# A nanobody against Cys-tRNA(Pro) deacylase

The binder covered a largely hydrophobic patch of strands and neighbouring helices, edged by charged loops. This surface belonged to Cys-tRNA(Pro) deacylase, a YbaK/EbsC prolyl-tRNA editing enzyme from Actinomycetes.

Target sequence: MTDQQPSNPALDALAASGLDYRIVRHGRVNSLEEAAKARGVEPGRIVKSMVVKTGDTYGLVLVPGLRKISWPKFRAALGVNKAAMPQADEARELTGFERGTITPFGTKTKLPVIADSHIGPGEVSIGAGEHGVTALLDAQAMFDYLGARVIDVTDEE

Starting nanobody: DVQLVESGGGLVQAGGSLRLSCAASGFAFFFTVMYWGRQAPGKGREWVSGIDSNGRTTAYASSVKGRFTISRDNAKNTLYLQMNNLKPEDTALYYCVKVPSYELPENPLPPGDAYWGQGTQVTVSS

Structure prediction before any mutation:
Amino acid sequence: MTDQQPSNPALDALAASGLDYRIVRHGRVNSLEEAAKARGVEPGRIVKSMVVKTGDTYGLVLVPGLRKISWPKFRAALGVNKAAMPQADEARELTGFERGTITPFGTKTKLPVIADSHIGPGEVSIGAGEHGVTALLDAQAMFDYLGARVIDVTDEE
Amino acid sequence: DVQLVESGGGLVQAGGSLRLSCAASGFAFFFTVMYWGRQAPGKGREWVSGIDSNGRTTAYASSVKGRFTISRDNAKNTLYLQMNNLKPEDTALYYCVKVPSYELPENPLPPGDAYWGQGTQVTVSS
């Protein structure tokens, strides 16, 4: 048996996780609405993974579609005075993933995960390390597997 | 400002137990790998135990494995060390140590930019 597909650390991590998931592959999308259509989900069920830096530490924040990070809520929840997203090449070095493909599964560096409390229960879509490659899985099962801390850290867009 | 404040040390008979605490502030504790270290009289600093940011991966020096338990409460920004079956050889100044986020909990040589607290004295009488 010959498998010509290149290795994808996110897919490898999902396969090793024991989680119930399915993969949706689609062509290029240029908006949240296009992604939602391509994946067959509502826009608010698309979970974006964003690298955050505070001082000399980093983490991932899982943010549902139609919402954005609230820096005041984030700083208060973590007890810090400053927080921001790092430069794109810094995030790539930490995660091993290009901008727009970042996922908590299979990152080069193990990163703590915060999940926004507005994601809520049920199936979500999350990136899987390549453009047009996504995983659909239960949000709570994913949070439990990742050891995510669930906190209100977003505002509506 | 980073602050690490250790407490819970004291004088205890061999075979006894102590629980050390470290109150952390001034940084994102949940994002941070934490260690306990110690320095016995006449010796250099020694790594004792490490714990990853979410508490799921822990590691111990061979001299304390099975007797000490590291834990953390991320809601309270507090690191703990439960020390059981204490021996006179455990007598030391015990430190809470903040390490860079990229470090593994099992690295026995804390990097030079690790931040060490003031320490809490543990004295085990024979």

Residues are numbered sequentially along each chain, not by an antibody scheme. All structures and outcomes came from computation rather than experiment.

## The CDR1 and CDR2 contacts

Round 1 combined F30Y and R56Y. The binder's Phe30, in CDR1, had rested on target Pro112, Val113, Ile114 and Arg149, while its Arg56, in CDR2, hydrogen-bonded to the backbone of target Asp144 and Tyr145. Put simply, the pair made predicted binding much weaker. No reliable pose emerged, and neither mutation could be blamed individually.

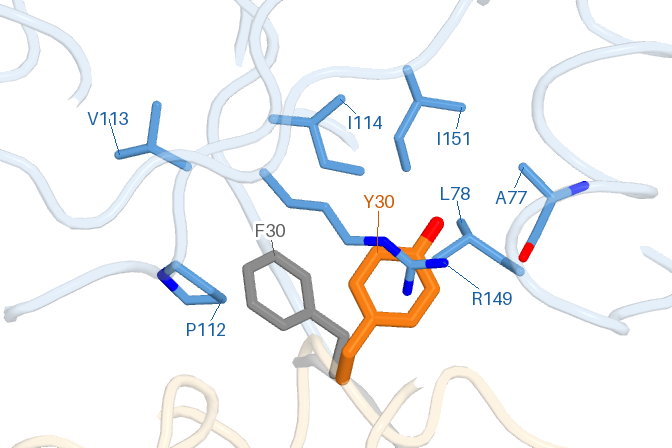
F30Y near target Pro112, Ile114 and Arg149, with the old side chain gray, the new one orange and target residues blue. Dashes in these pictures mark polar contacts in a single prediction; the text counts only contacts that most of the models share.

Round 2 introduced T57S and P110R. Binder Thr57 (CDR2) had grazed target Lys110, and binder Pro110 (CDR3) had no lasting contact. Given these mutations, the variant was expected to surpass the running best, and both were carried forward. Neither new residue engaged the target steadily, so the contacts left the gain unexplained.

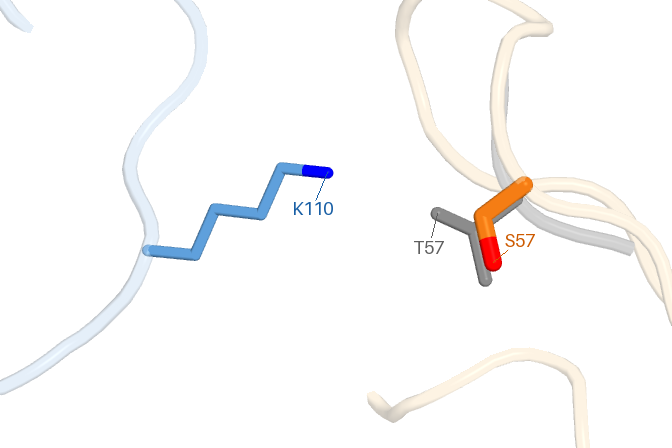
T57S beside target Lys110.

Round 3 tested R56N alone, replacing the arginine that bonded to target Asp144 and Tyr145. Predicted binding went down against the running best. Asn56 held no steady contact, probably because it lacked arginine's reach to those backbone carbonyls.

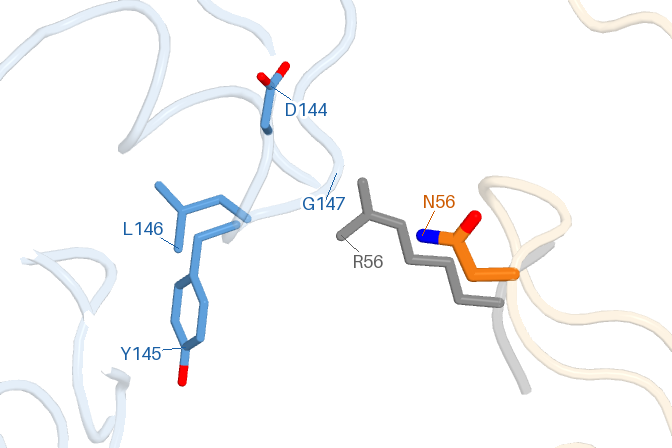
R56N near target Asp144, Tyr145, Leu146 and Gly147.

Round 4 paired F27L with V99D. Binder Phe27 (CDR1) had brushed target Leu78, Gly79 and Val80, while binder Val99 (CDR3) had no stable contact. The modelled variant held the target far less tightly. Leu27 still skimmed Leu78 and Val80, Asp99 gained no partner, and binder Ala28 lost its packing on Leu78. Either mutation might have disturbed the loops' shape.

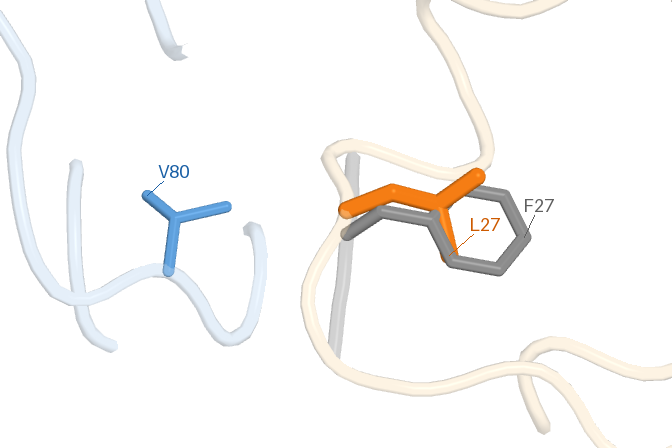
F27L beside target Val80.

Round 5 made A28V and F31L in CDR1. Ala28 had leaned on target Leu78, and Phe31 had filled a pocket formed by target Thr54, Thr57, Tyr58, Gly59, Phe74, Leu78, Pro112 and Ile114. The variant was expected to fall far short of the running best, and it could not be placed with confidence. Leucine may have underfilled the pocket, or valine crowded Leu78.

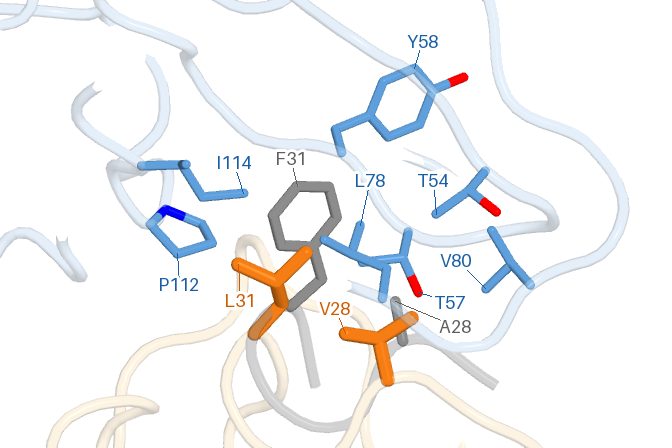
F31L and A28V among target Thr57, Tyr58, Leu78, Pro112 and Ile114.

Round 6 tried F31Y, adding just a hydroxyl to the ring in that pocket. Computed binding dropped sharply, again without a dependable pose. The pocket apparently fitted phenylalanine closely, with no room or partner for a buried polar group.

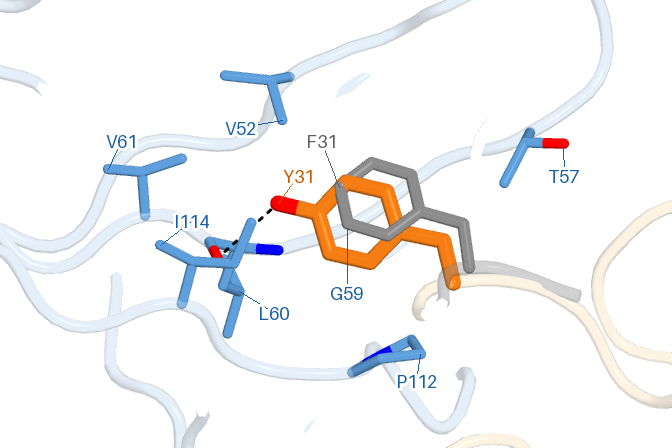
F31Y near target Val52, Gly59, Pro112 and Ile114.

## CDR3 and the edge of the patch

Round 7 brought Y102Q to CDR3, where tyrosine had lain against target Tyr58 and Thr109. This made the binder stick more tightly in the prediction, and it was kept. Gln102 hydrogen-bonded to the backbone of Tyr58, suggesting that this exposed strand edge valued a polar partner over an aromatic ring.

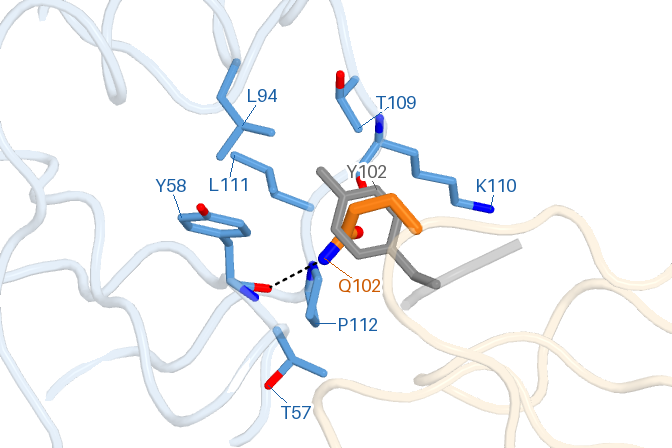
Y102Q near target Thr57, Tyr58 and Thr109.

Round 8 applied the reversion S57T, where the binder's serine now grazed target Lys110. The variant was expected to roughly equal the running best, so serine stayed. Threonine made the same glancing contact. Its methyl seemed unimportant, hinting that P110R had supplied the gain in round 2.

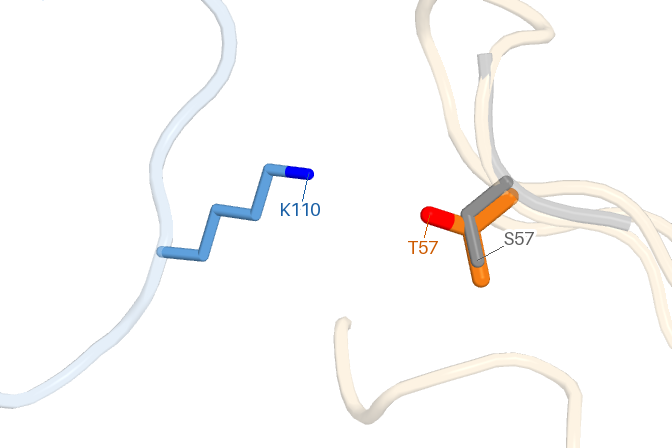
S57T beside target Lys110.

Round 9 combined S101R and P105V, at CDR3 positions without lasting target contacts. Predicted binding went up, and both joined the running best. Neither new residue made a steady contact, and binder framework residue Asn74 lost a backbone hydrogen bond to target Arg149. The contacts did not account for the improvement.

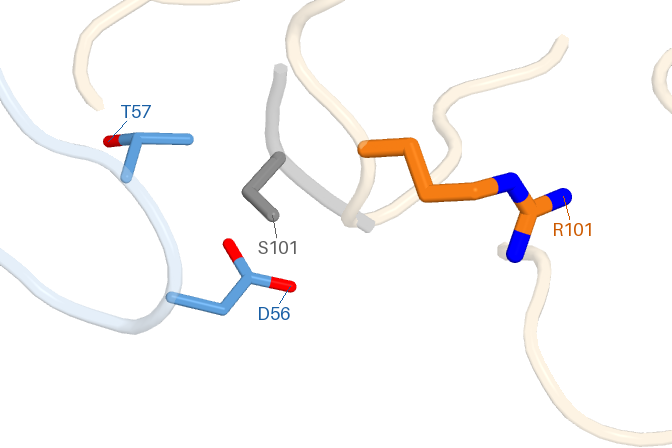
S101R near target Asp56 and Thr57.

## The two flanks, at target Tyr58 and Tyr145

Round 10 made R56Q and Q102N. Binder Arg56 had bonded to the backbone of target Asp144 and Tyr145, while Gln102 by now packed on target Thr57 and Tyr58 alongside its hydrogen bond. Together, the mutations left modelled binding far weaker. Gln56 only skimmed its surroundings, and Asn102 kept the bond but lost the packing. Binder Asn54 gained a bond to the target's Leu146 backbone and binder Glu103 met target Thr109, but these apparently could not make up for the shorter side chains.

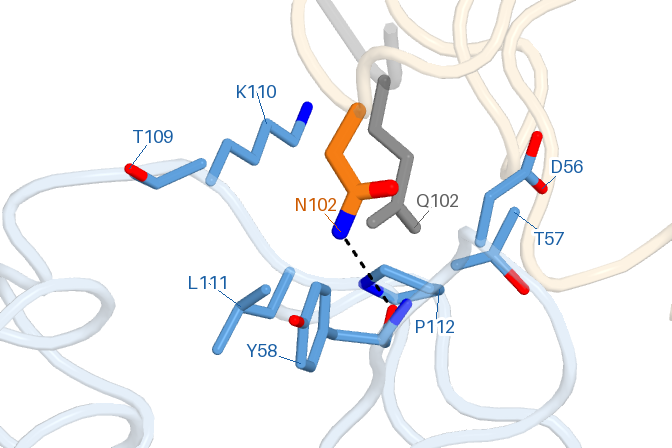
Q102N near target Thr57, Tyr58 and Thr109.

Round 11 paired N54S with Q102F. Binder Asn54 (CDR2) had lightly touched target Leu146 and Gly147, and Gln102 had held the Tyr58 backbone. The variant was expected to trail the running best by a wide margin. Ser54 lost touch, and Phe102 lay against target Tyr58, Leu94 and Thr109 without a hydrogen bond. Binder Asn74 regained its bond to Arg149, but Phe31 lost a contact it had acquired with target Val52. The missing bond at 102 plausibly contributed.

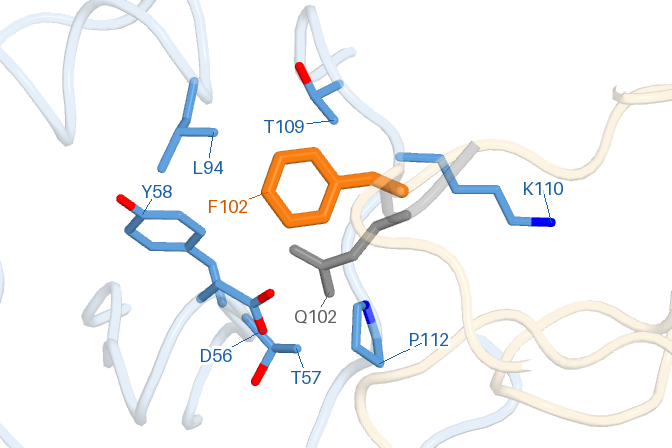
Q102F near target Tyr58, Leu94 and Thr109.

Round 12 put N54F and R56T into CDR2, replacing the light touch on target Leu146 and Gly147 and the bonds to Asp144 and Tyr145. Computed binding declined. Phe54 settled on target Lys110, Leu111 and Pro112, while Thr56 made no steady contact. The binder also lost Asp52's salt bridge to Lys110, Ser53's packing on Pro112 and Gln102's packing on target Thr57. The new ring perhaps displaced more than it added.

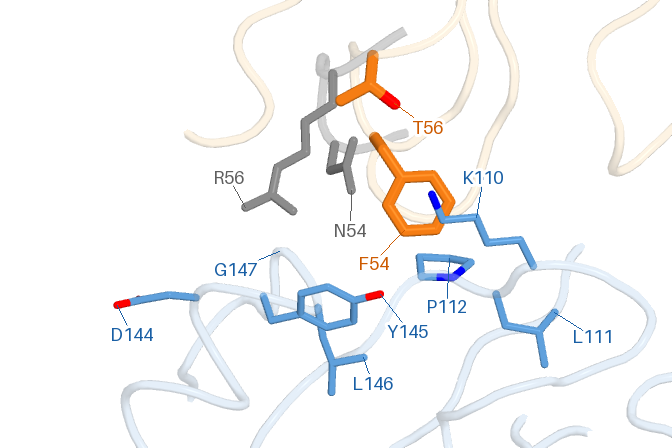
N54F and R56T near target Lys110, Pro112, Asp144 and Tyr145.

Round 13 combined T32Y and Q102T. Binder Thr32 (CDR1) had brushed target Thr57, while Gln102 gripped Thr57 and Tyr58. The resulting binder was predicted to stick less tightly. Tyr32 bonded to target Asp56 and packed on Thr57, and Phe31 gained a backbone bond to Thr57 but left Val52. Thr102 made only glancing contacts, so losing glutamine's grip may have outweighed the additions.

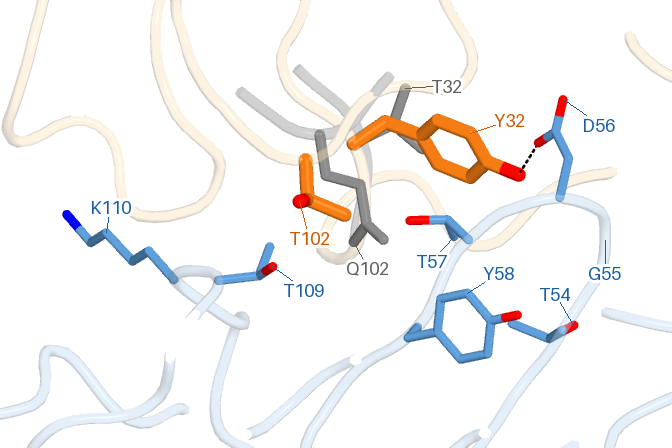
Q102T and T32Y near target Asp56, Thr57 and Tyr58.

## The hydrophobic pocket and its rim

Round 14 made F31G and P100I. Binder Phe31 had occupied the pocket, and Pro100 (CDR3) had grazed target Asp56. The variant was expected to bind far more weakly than the running best, and its placement was uncertain. Glycine presumably left the pocket empty, although P100I may also have mattered.

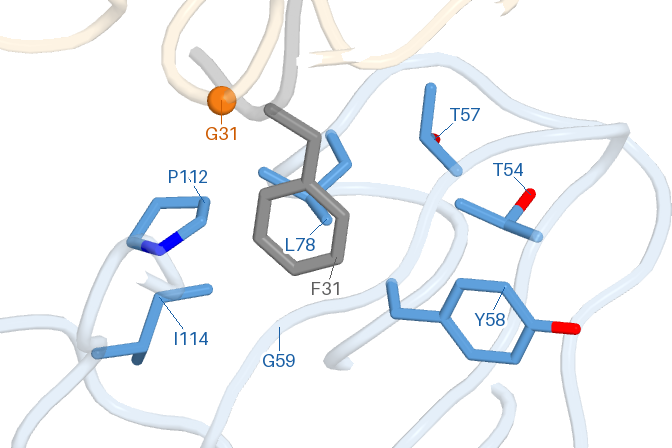
F31G, laid onto the earlier design's pose, near target Tyr58, Leu78, Pro112 and Ile114.

Round 15 paired F30H with P100L. Binder Phe30 had covered target Pro112, Val113, Ile114 and Arg149, with Pro100 just reaching target Asp56. Predicted binding fell steeply. His30 retained only Arg149, while Leu100 pressed against Asp56. A polar ring probably suited the hydrophobic rim poorly, though losing proline could also have loosened CDR3.

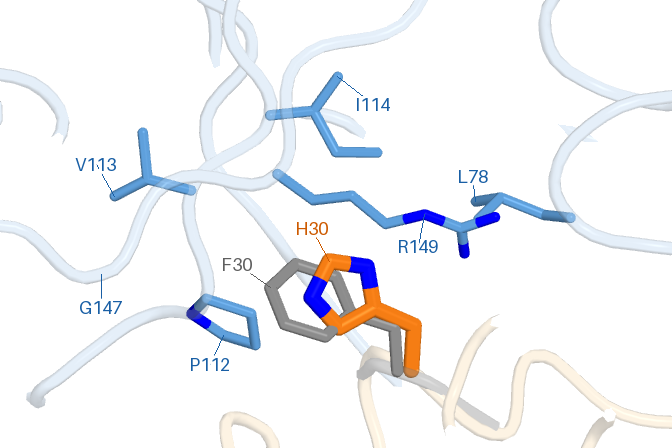
F30H near target Pro112, Val113, Ile114 and Arg149.

Round 16 tested Q102M alone, replacing the glutamine that packed on target Thr57 and Tyr58 and bonded to the latter's backbone. Put simply, modelled binding weakened. Met102 rested on Tyr58 and Thr109 without the bond, and binder Phe31 lost target Val52. Methionine is similar in size to glutamine, so the amide was probably what counted.

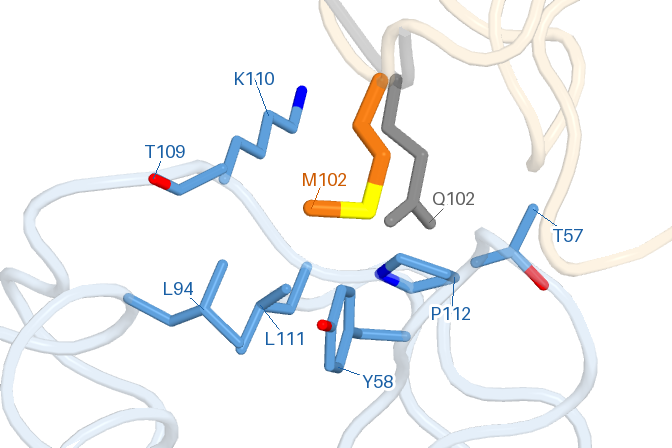
Q102M near target Thr57, Tyr58 and Thr109.

## What the target wants from a binder

The best design overall came from round 9 and carried T57S, S101R, Y102Q, P105V and P110R. It was predicted to bind far better than the starting nanobody, with a confidently modelled interface.

Final nanobody: DVQLVESGGGLVQAGGSLRLSCAASGFAFFFTVMYWGRQAPGKGREWVSGIDSNGRSTAYASSVKGRFTISRDNAKNTLYLQMNNLKPEDTALYYCVKVPRQELVENPLRPGDAYWGQGTQVTVSS

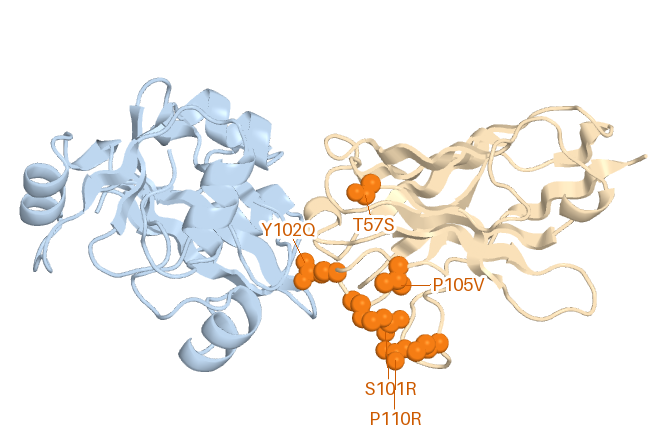
The final complex, with the target pale blue, the binder pale orange and side chains that differ from the start as orange spheres.

The predictions favored a hydrophobic core with polar anchors on either side. In the core, binder Phe31 filled the pocket around target Phe74, Leu78, Pro112 and Ile114, with Phe30 on the rim and small Ala28 against Leu78. On one flank, long, positive Arg56 reached the backbone of target Asp144 and Tyr145, and nearby binder Asp52 paired with target Lys110. On the other, Gln102 offered both packing and an amide for the target's Tyr58 backbone. Binder position 57 accepted serine or threonine.

The predictions argued against adding a hydroxyl at 31, shortening Arg56 or making 102 nonpolar. Smaller residues at 31, polar rings at 30 and shorter residues at 102 also fared poorly, though only in paired mutations. New contacts at the margins did not pay when an anchor was lost along the way.